# Recognizing a polyketide cyclase with a minibinder

A site made of a strand, a helix and a terminal loop asks for several kinds of chemistry at once. The strand offers backbone hydrogen bonds, the helix offers small side chains to pack against, and the charged groups around them need partners if they are to give up water. The target here is a polyketide cyclase from Micrococcaceae, possibly one domain of it, and the binder has 88 residues. All structures and changes in binding described here are computational predictions, not observations.

Target sequence: MTENRIVSAEKNIRAAASDIFKILADPAQHSRIDGNGNVDHADQGQRITASGQVFTARLTNGDARENLVTEFDEGRVLAWKPAVPGSEPRGHFFRWELERVDDDTTLVRHTYDWTQLTDETRFERARSYTSAALATSIDGLAALAEDDGAGSEEG

Starting binder: DERELAKDLAYYLEKNSTMPMEFSDDDRYVLLMTKDGTAHQFEYDNGDYYLISSYDLDITSIRSYKNADGRTVFELTDEDGNLYRLIQ

At the start, binder Arg85 and Ile87 pair through their backbones with target Glu10 and Ser8, while binder Tyr55 and Leu86 lie against the target's helix. Each mutant is compared with the reference, the best design up to that point. Edits are always in the binder, and target residues are identified as such.

## The target's N-terminal loop and its surroundings

From what the model says, Arg28Tyr likely diminishes binding. Arg28 sits in a loop, where it packs against target Met1 and hydrogen-bonds to the backbone of target Thr2. Tyrosine only grazes the methionine and loses the bond, which suggests that a rigid ring is a poor substitute for a flexible donor here. The starting design remains the reference.

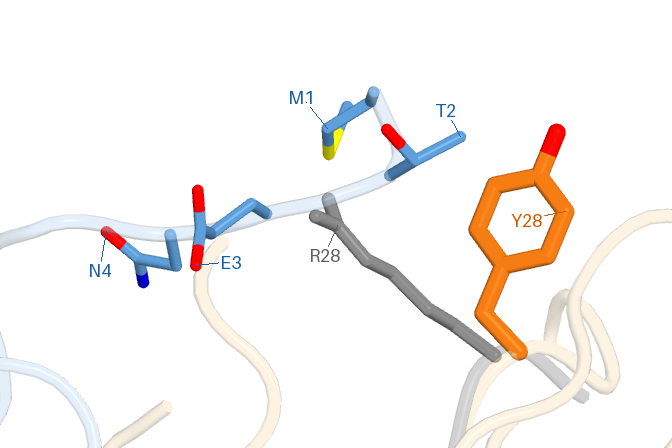
Arg28Tyr beside target Met1, Thr2, Glu3 and Asn4, with the old side chain gray, the new one orange and target residues blue. Each close-up shows one of several predicted models, with close polar atoms joined by dashes; the description keeps to bonds found in a majority of the models.

Consider Gln41Met/Asp56Leu/Leu83Met. Relative to the reference, predicted affinity is raised. All three positions lie in strands and have little contact with the target. Met41 brushes target Ser131 as glutamine did, Leu56 gives up a faint touch on target Thr136, and Met83 only skims target Lys11. Binder Arg71 gains packing on target Ile6, but Asn82 loses its packing on target Lys11, and Tyr84 its hydrogen bonds to target Lys11 and Asp139. These contacts do not explain the gain, and no single edit can be credited. This mutant becomes the reference.

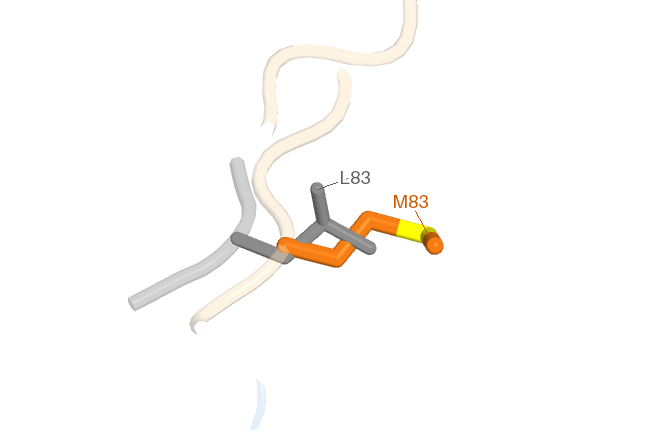
Leu83Met, with no target residue close enough to be drawn.

The mutant Tyr29Trp has about the same predicted affinity as the reference. The tyrosine, on the binder's second strand, makes only glancing contact with target Asn4, whereas the larger indole packs against it. The added contact brings no evident benefit, and Tyr29 stays.

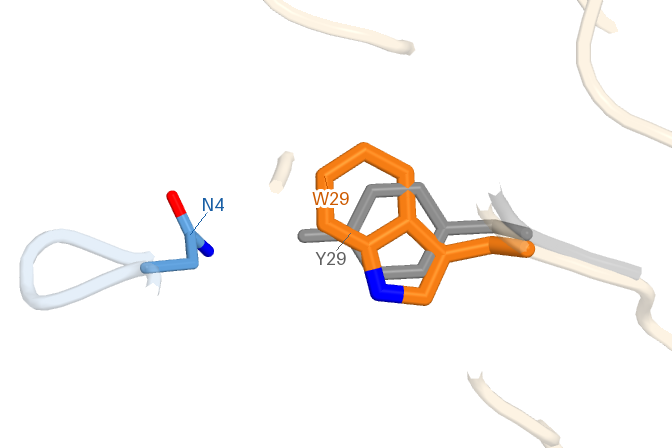
Tyr29Trp beside target Asn4.

Under Arg28Gly, predicted affinity goes down sharply. Without a side chain, the position loses both its packing on target Met1 and its bond to target Thr2, and glycine may also loosen the loop. Binder Arg71 loses a hydrogen bond to target Ser8, and binder Glu43 comes close to the like charge of target Glu3. New contacts with target Thr130 apparently do not compensate.

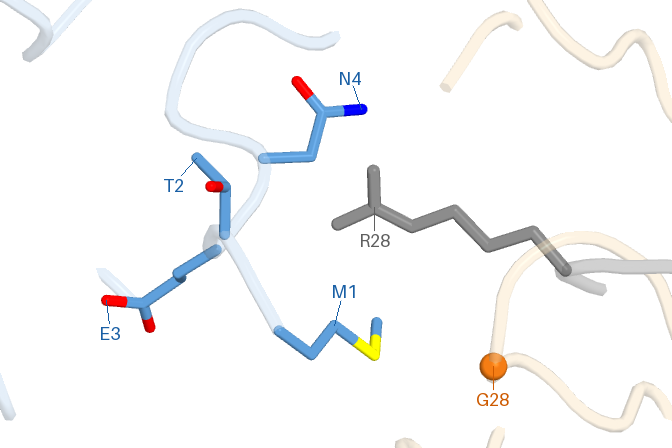
Arg28Gly beside target Met1, Thr2, Glu3 and Asn4.

By the model's account, Arg28Glu likely diminishes binding greatly. Glutamate still packs on target Met1, but it cannot donate a hydrogen bond to the backbone, and it brings negative charge toward target Glu3. Taken together, the three replacements suggest that arginine supplies more than bulk, probably its donor groups and positive charge. Arg28 is kept.

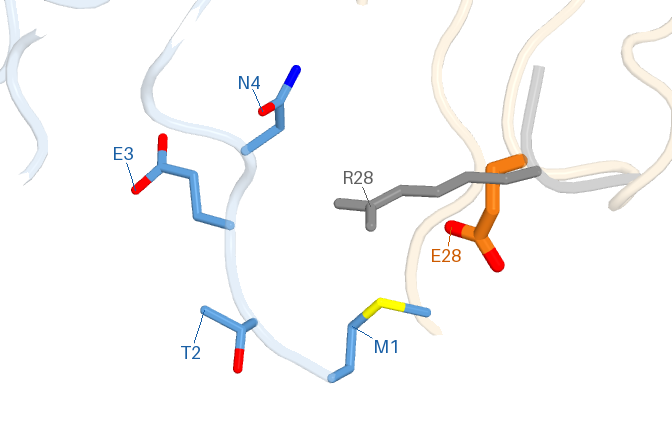
Arg28Glu beside target Met1, Thr2, Glu3 and Asn4.

Take Tyr29Gln. Predicted affinity is lowered far below that of the reference, and the model finds no reliable placement for the binder. The tyrosine's marginal contact with target Asn4 hardly accounts for this. Since tryptophan is tolerated, an aromatic ring may be needed here, perhaps to support the binder's own sheet.

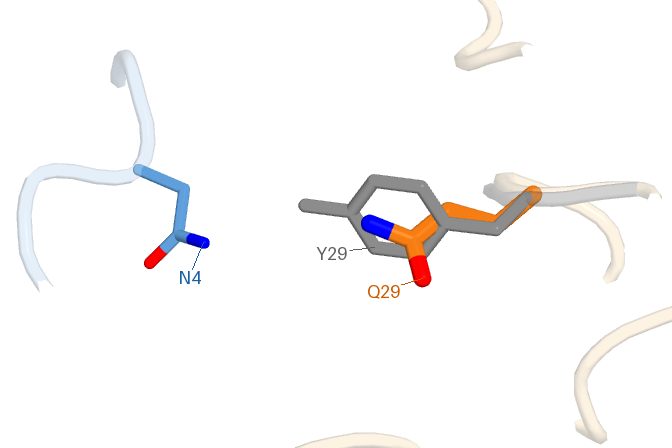
Tyr29Gln overlaid on the reference pose, beside target Asn4.

## The strand edge and the helix face

The mutant Leu86Glu has much lower predicted affinity than the reference, and its binding mode is uncertain. Leu86 lies on the seventh strand, between the two residues that pair with the target's backbone, and packs on target Ser131. A carboxylate in this sheltered spot would probably lose its water without finding a countercharge. Leucine stays.

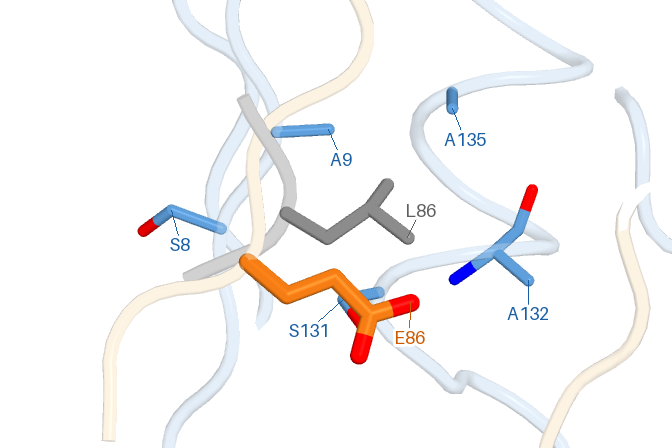
Leu86Glu overlaid on the reference pose, among target Ser8, Ala9, Ser131, Ala132 and Ala135.

With Ser53Lys/Leu86Gly/Ile87Ala, predicted affinity falls steeply, and again no dependable complex emerges. In the reference, Ser53 packs on target Thr130, Leu86 on target Ser131, and Ile87 on target Ser8 and Glu10. Alanine can still make backbone hydrogen bonds, but trimming two adjacent side chains removes packing surface and may weaken the pairing strand. The lysine's share cannot be separated out, and none of these edits is kept.

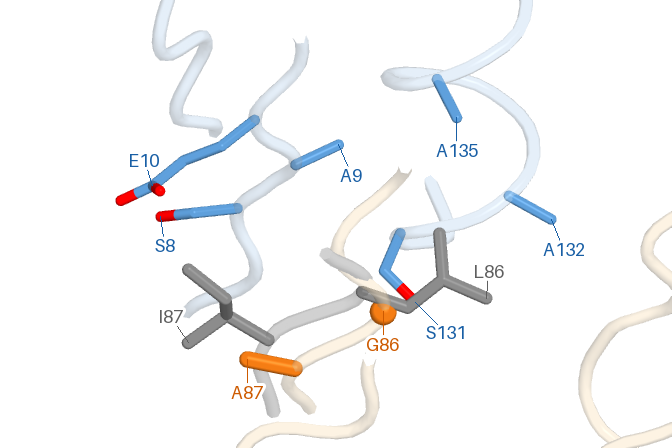
Leu86Gly and Ile87Ala overlaid on the reference pose, near target Ser8, Ala9, Glu10, Ser131, Ala132 and Ala135.

According to the model, Ser53Asn likely enhances binding. The serine, on the fourth strand, packs on target Thr130, yet the asparagine has no persistent target contact. Instead, the binder shifts. Its Arg28 leaves target Met1 and Thr2 to pack on target Glu3, its Tyr29 hydrogen-bonds to that same glutamate, and its Asp25 bonds to target Asn4. The benefit may therefore be indirect, arising from a better fit to the N-terminal loop. This mutant becomes the reference.

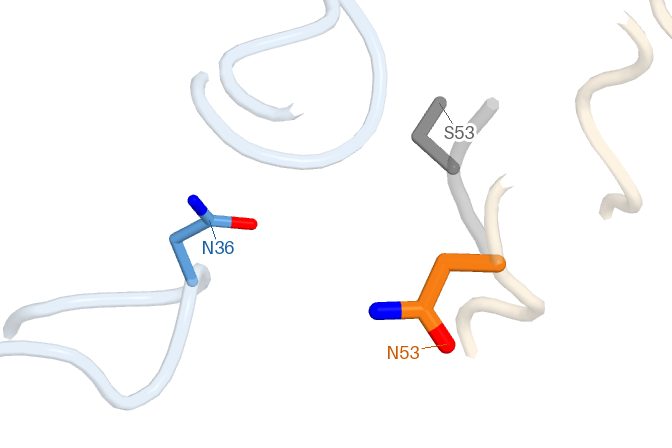
Ser53Asn near target Asn36, with the earlier binder overlaid on the new pose.

Consider Met41Thr. Relative to the reference, predicted affinity is greatly lowered. In the shifted pose, Met41 reaches from the third strand to pack on target Thr130, whereas the short, branched threonine just brushes target Ala132. The binder also loses the hydrogen bonds from Asp25 and Tyr29, and a salt bridge between its Glu43 and target Arg127. Methionine's long, flexible side chain may help to seat the binder so that these polar pairs can form.

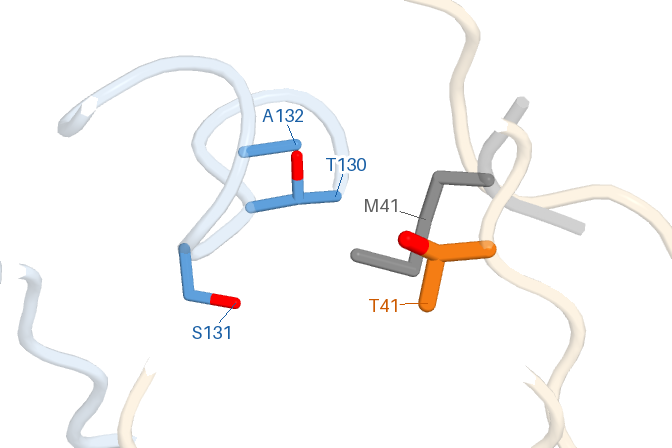
Met41Thr beside target Thr130, Ser131 and Ala132.

The mutant Met41Thr/Tyr55Val/Ile59Val has far lower predicted affinity than the reference. This time Thr41 does pack on target Thr130, so that contact alone is not enough. Val55 keeps the tyrosine's packing on target Ala132 and Ala133 and adds target Thr136, but has no hydroxyl to bond with target Thr130. Loop position 59 has no lasting target contact in either form. Because Met41Thr is costly by itself, the effect of the valines is unresolved, and the reference stands.

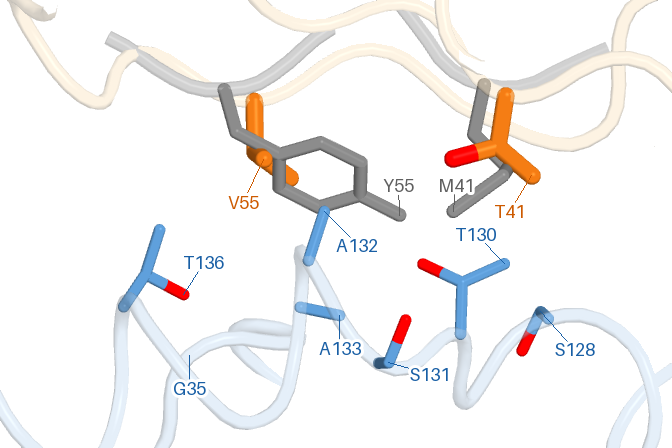
Met41Thr and Tyr55Val near target Gly35, Ser128, Thr130, Ser131, Ala132, Ala133 and Thr136.

## The charged rim and the adjoining helix

Under Glu43Phe, predicted affinity drops a long way. Glu43, on the third strand, forms the salt bridge with target Arg127. Phenylalanine packs against the arginine but cannot balance its charge, and the hydrogen bonds from binder Asp25, Tyr29 and Tyr55 disappear as well. The position appears to need charge complementarity more than contact area, and it remains glutamate.

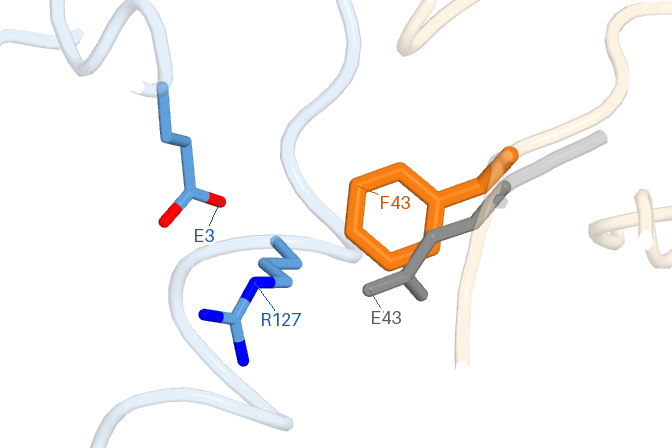
Glu43Phe with target Glu3 and Arg127.

From what the model says, Arg28Asp/Ile52Val/Leu86Gln likely diminishes binding severely, and the binder cannot be placed with confidence. In the reference, Arg28 packs on target Glu3, Ile52 on target Thr130, and Leu86 on target Ala9, Ser131 and Ala132. An acid near a glutamate and an amide among alanines would echo the earlier losses at positions 28 and 86, although no edit is isolated here. All three are discarded.

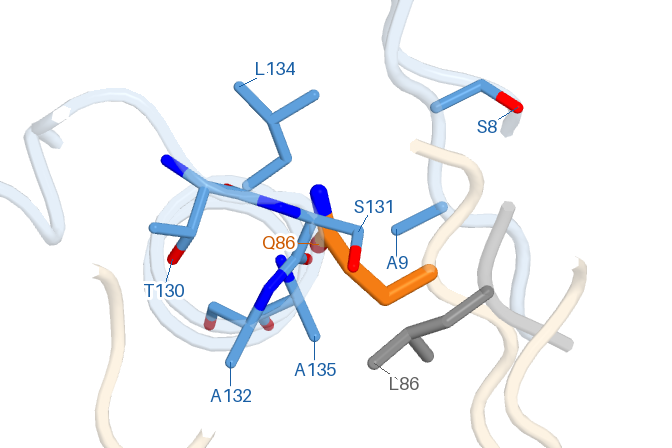
Leu86Gln overlaid on the reference pose, among target Ser8, Ala9, Thr130, Ser131, Ala132, Leu134 and Ala135.

Take Tyr84Thr. Relative to the reference, predicted affinity is lowered. In the current pose, Tyr84 extends from the seventh strand, packs on target Lys11, Ala135 and Asp139, and hydrogen-bonds to both charged residues. Threonine also carries a hydroxyl, but seems too short to bridge strand and helix, and its contacts are faint. The binder shifts, with Arg28 returning to target Met1 and Thr2 and the bonds from Asp25 and Tyr29 breaking. Tyrosine stays.

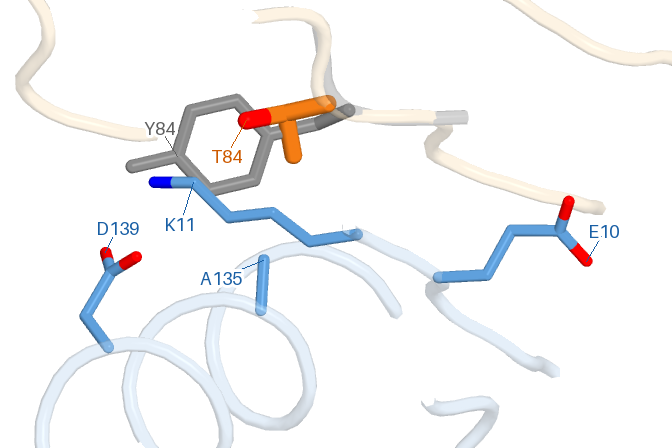
Tyr84Thr beside target Glu10, Lys11, Ala135 and Asp139.

The mutant Asp25Glu/Tyr55Asp/Leu57Ala has much lower predicted affinity than the reference. Each edited position loses something as the pose shifts. Glu25 lacks the hydrogen bond to target Asn4, Asp55 trades the tyrosine's bond and packing for a slight touch on target Ala132, and Ala57 no longer covers target Ala135 and Thr136. Uncovering this largely nonpolar helix face and placing a charge beside it is a plausible cause, though the edits cannot be weighed individually. None is carried forward.

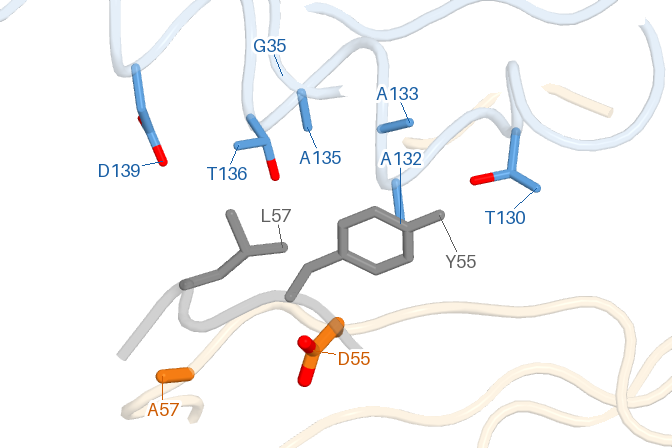
Tyr55Asp and Leu57Ala near target Gly35, Thr130, Ala132, Ala133, Ala135, Thr136 and Asp139.

With Tyr55Arg/Leu57Met/Leu86Pro, predicted affinity goes down heavily, and no trustworthy pose is found. All three original residues pack on the target's helix. Arginine would bring charge to the alanines there, and proline, which lacks a backbone NH, could distort the pairing strand. Methionine is a milder change, but its own effect is unknown. The reference is unchanged.

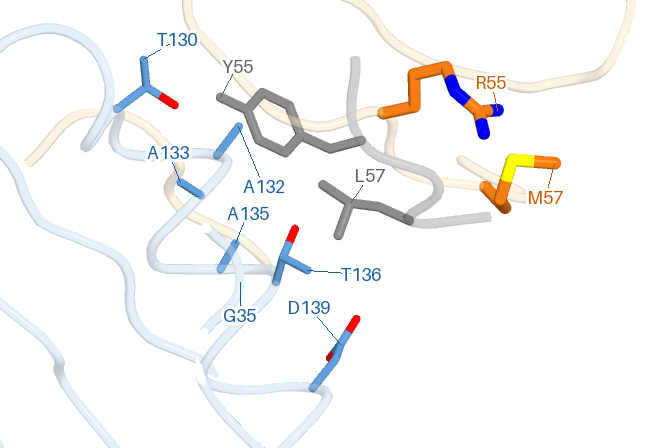
Tyr55Arg and Leu57Met overlaid on the reference pose, near target Gly35, Thr130, Ala132, Ala133, Ala135, Thr136 and Asp139.

## The interface as a whole

The best design carries Gln41Met/Ser53Asn/Asp56Leu/Leu83Met. It is predicted to bind far better than the starting design, and its interface is modelled with confidence.

Final binder: DERELAKDLAYYLEKNSTMPMEFSDDDRYVLLMTKDGTAHMFEYDNGDYYLINSYLLDITSIRSYKNADGRTVFELTDEDGNMYRLIQ

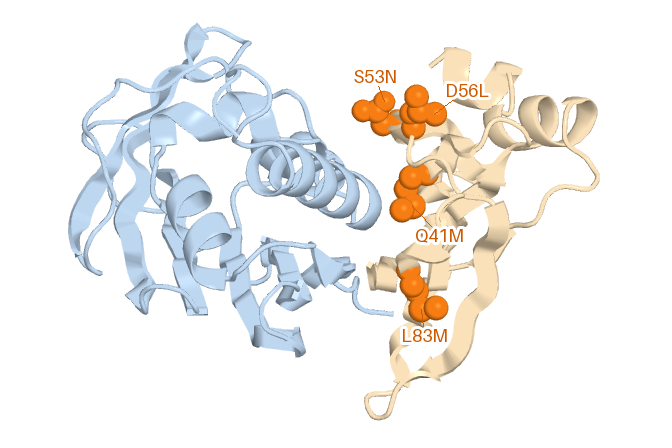
The final complex, with the target pale blue, the binder pale orange and side chains that differ from the start as orange spheres.

The predictions favor a binder that pairs with the target's strand through the backbones of Arg85 and Ile87 and covers the adjacent helix with uncharged side chains. Leucine suits the space at position 86, and Tyr84 has the reach to join target Lys11 and Asp139. Methionine is preferred to threonine at 41. Ile52, Tyr55 and Leu57 complete the cover, though they are changed only in combination.

Around this core, the predictions favor complementary polar groups: Glu43 opposite target Arg127, Arg28 near target Glu3, and Asp25 bonded to target Asn4. Position 29 does best with an aromatic ring, and position 53 does better with asparagine than serine despite losing direct contact. The changes to avoid are acids at 28 or 86, removal of the side chain at 28, loss of the charge at 43, and shorter side chains at 41 or 84. Polar groups against the helix's alanines, and glycine or proline in the pairing strand, also appear only in mutants predicted to bind much more weakly.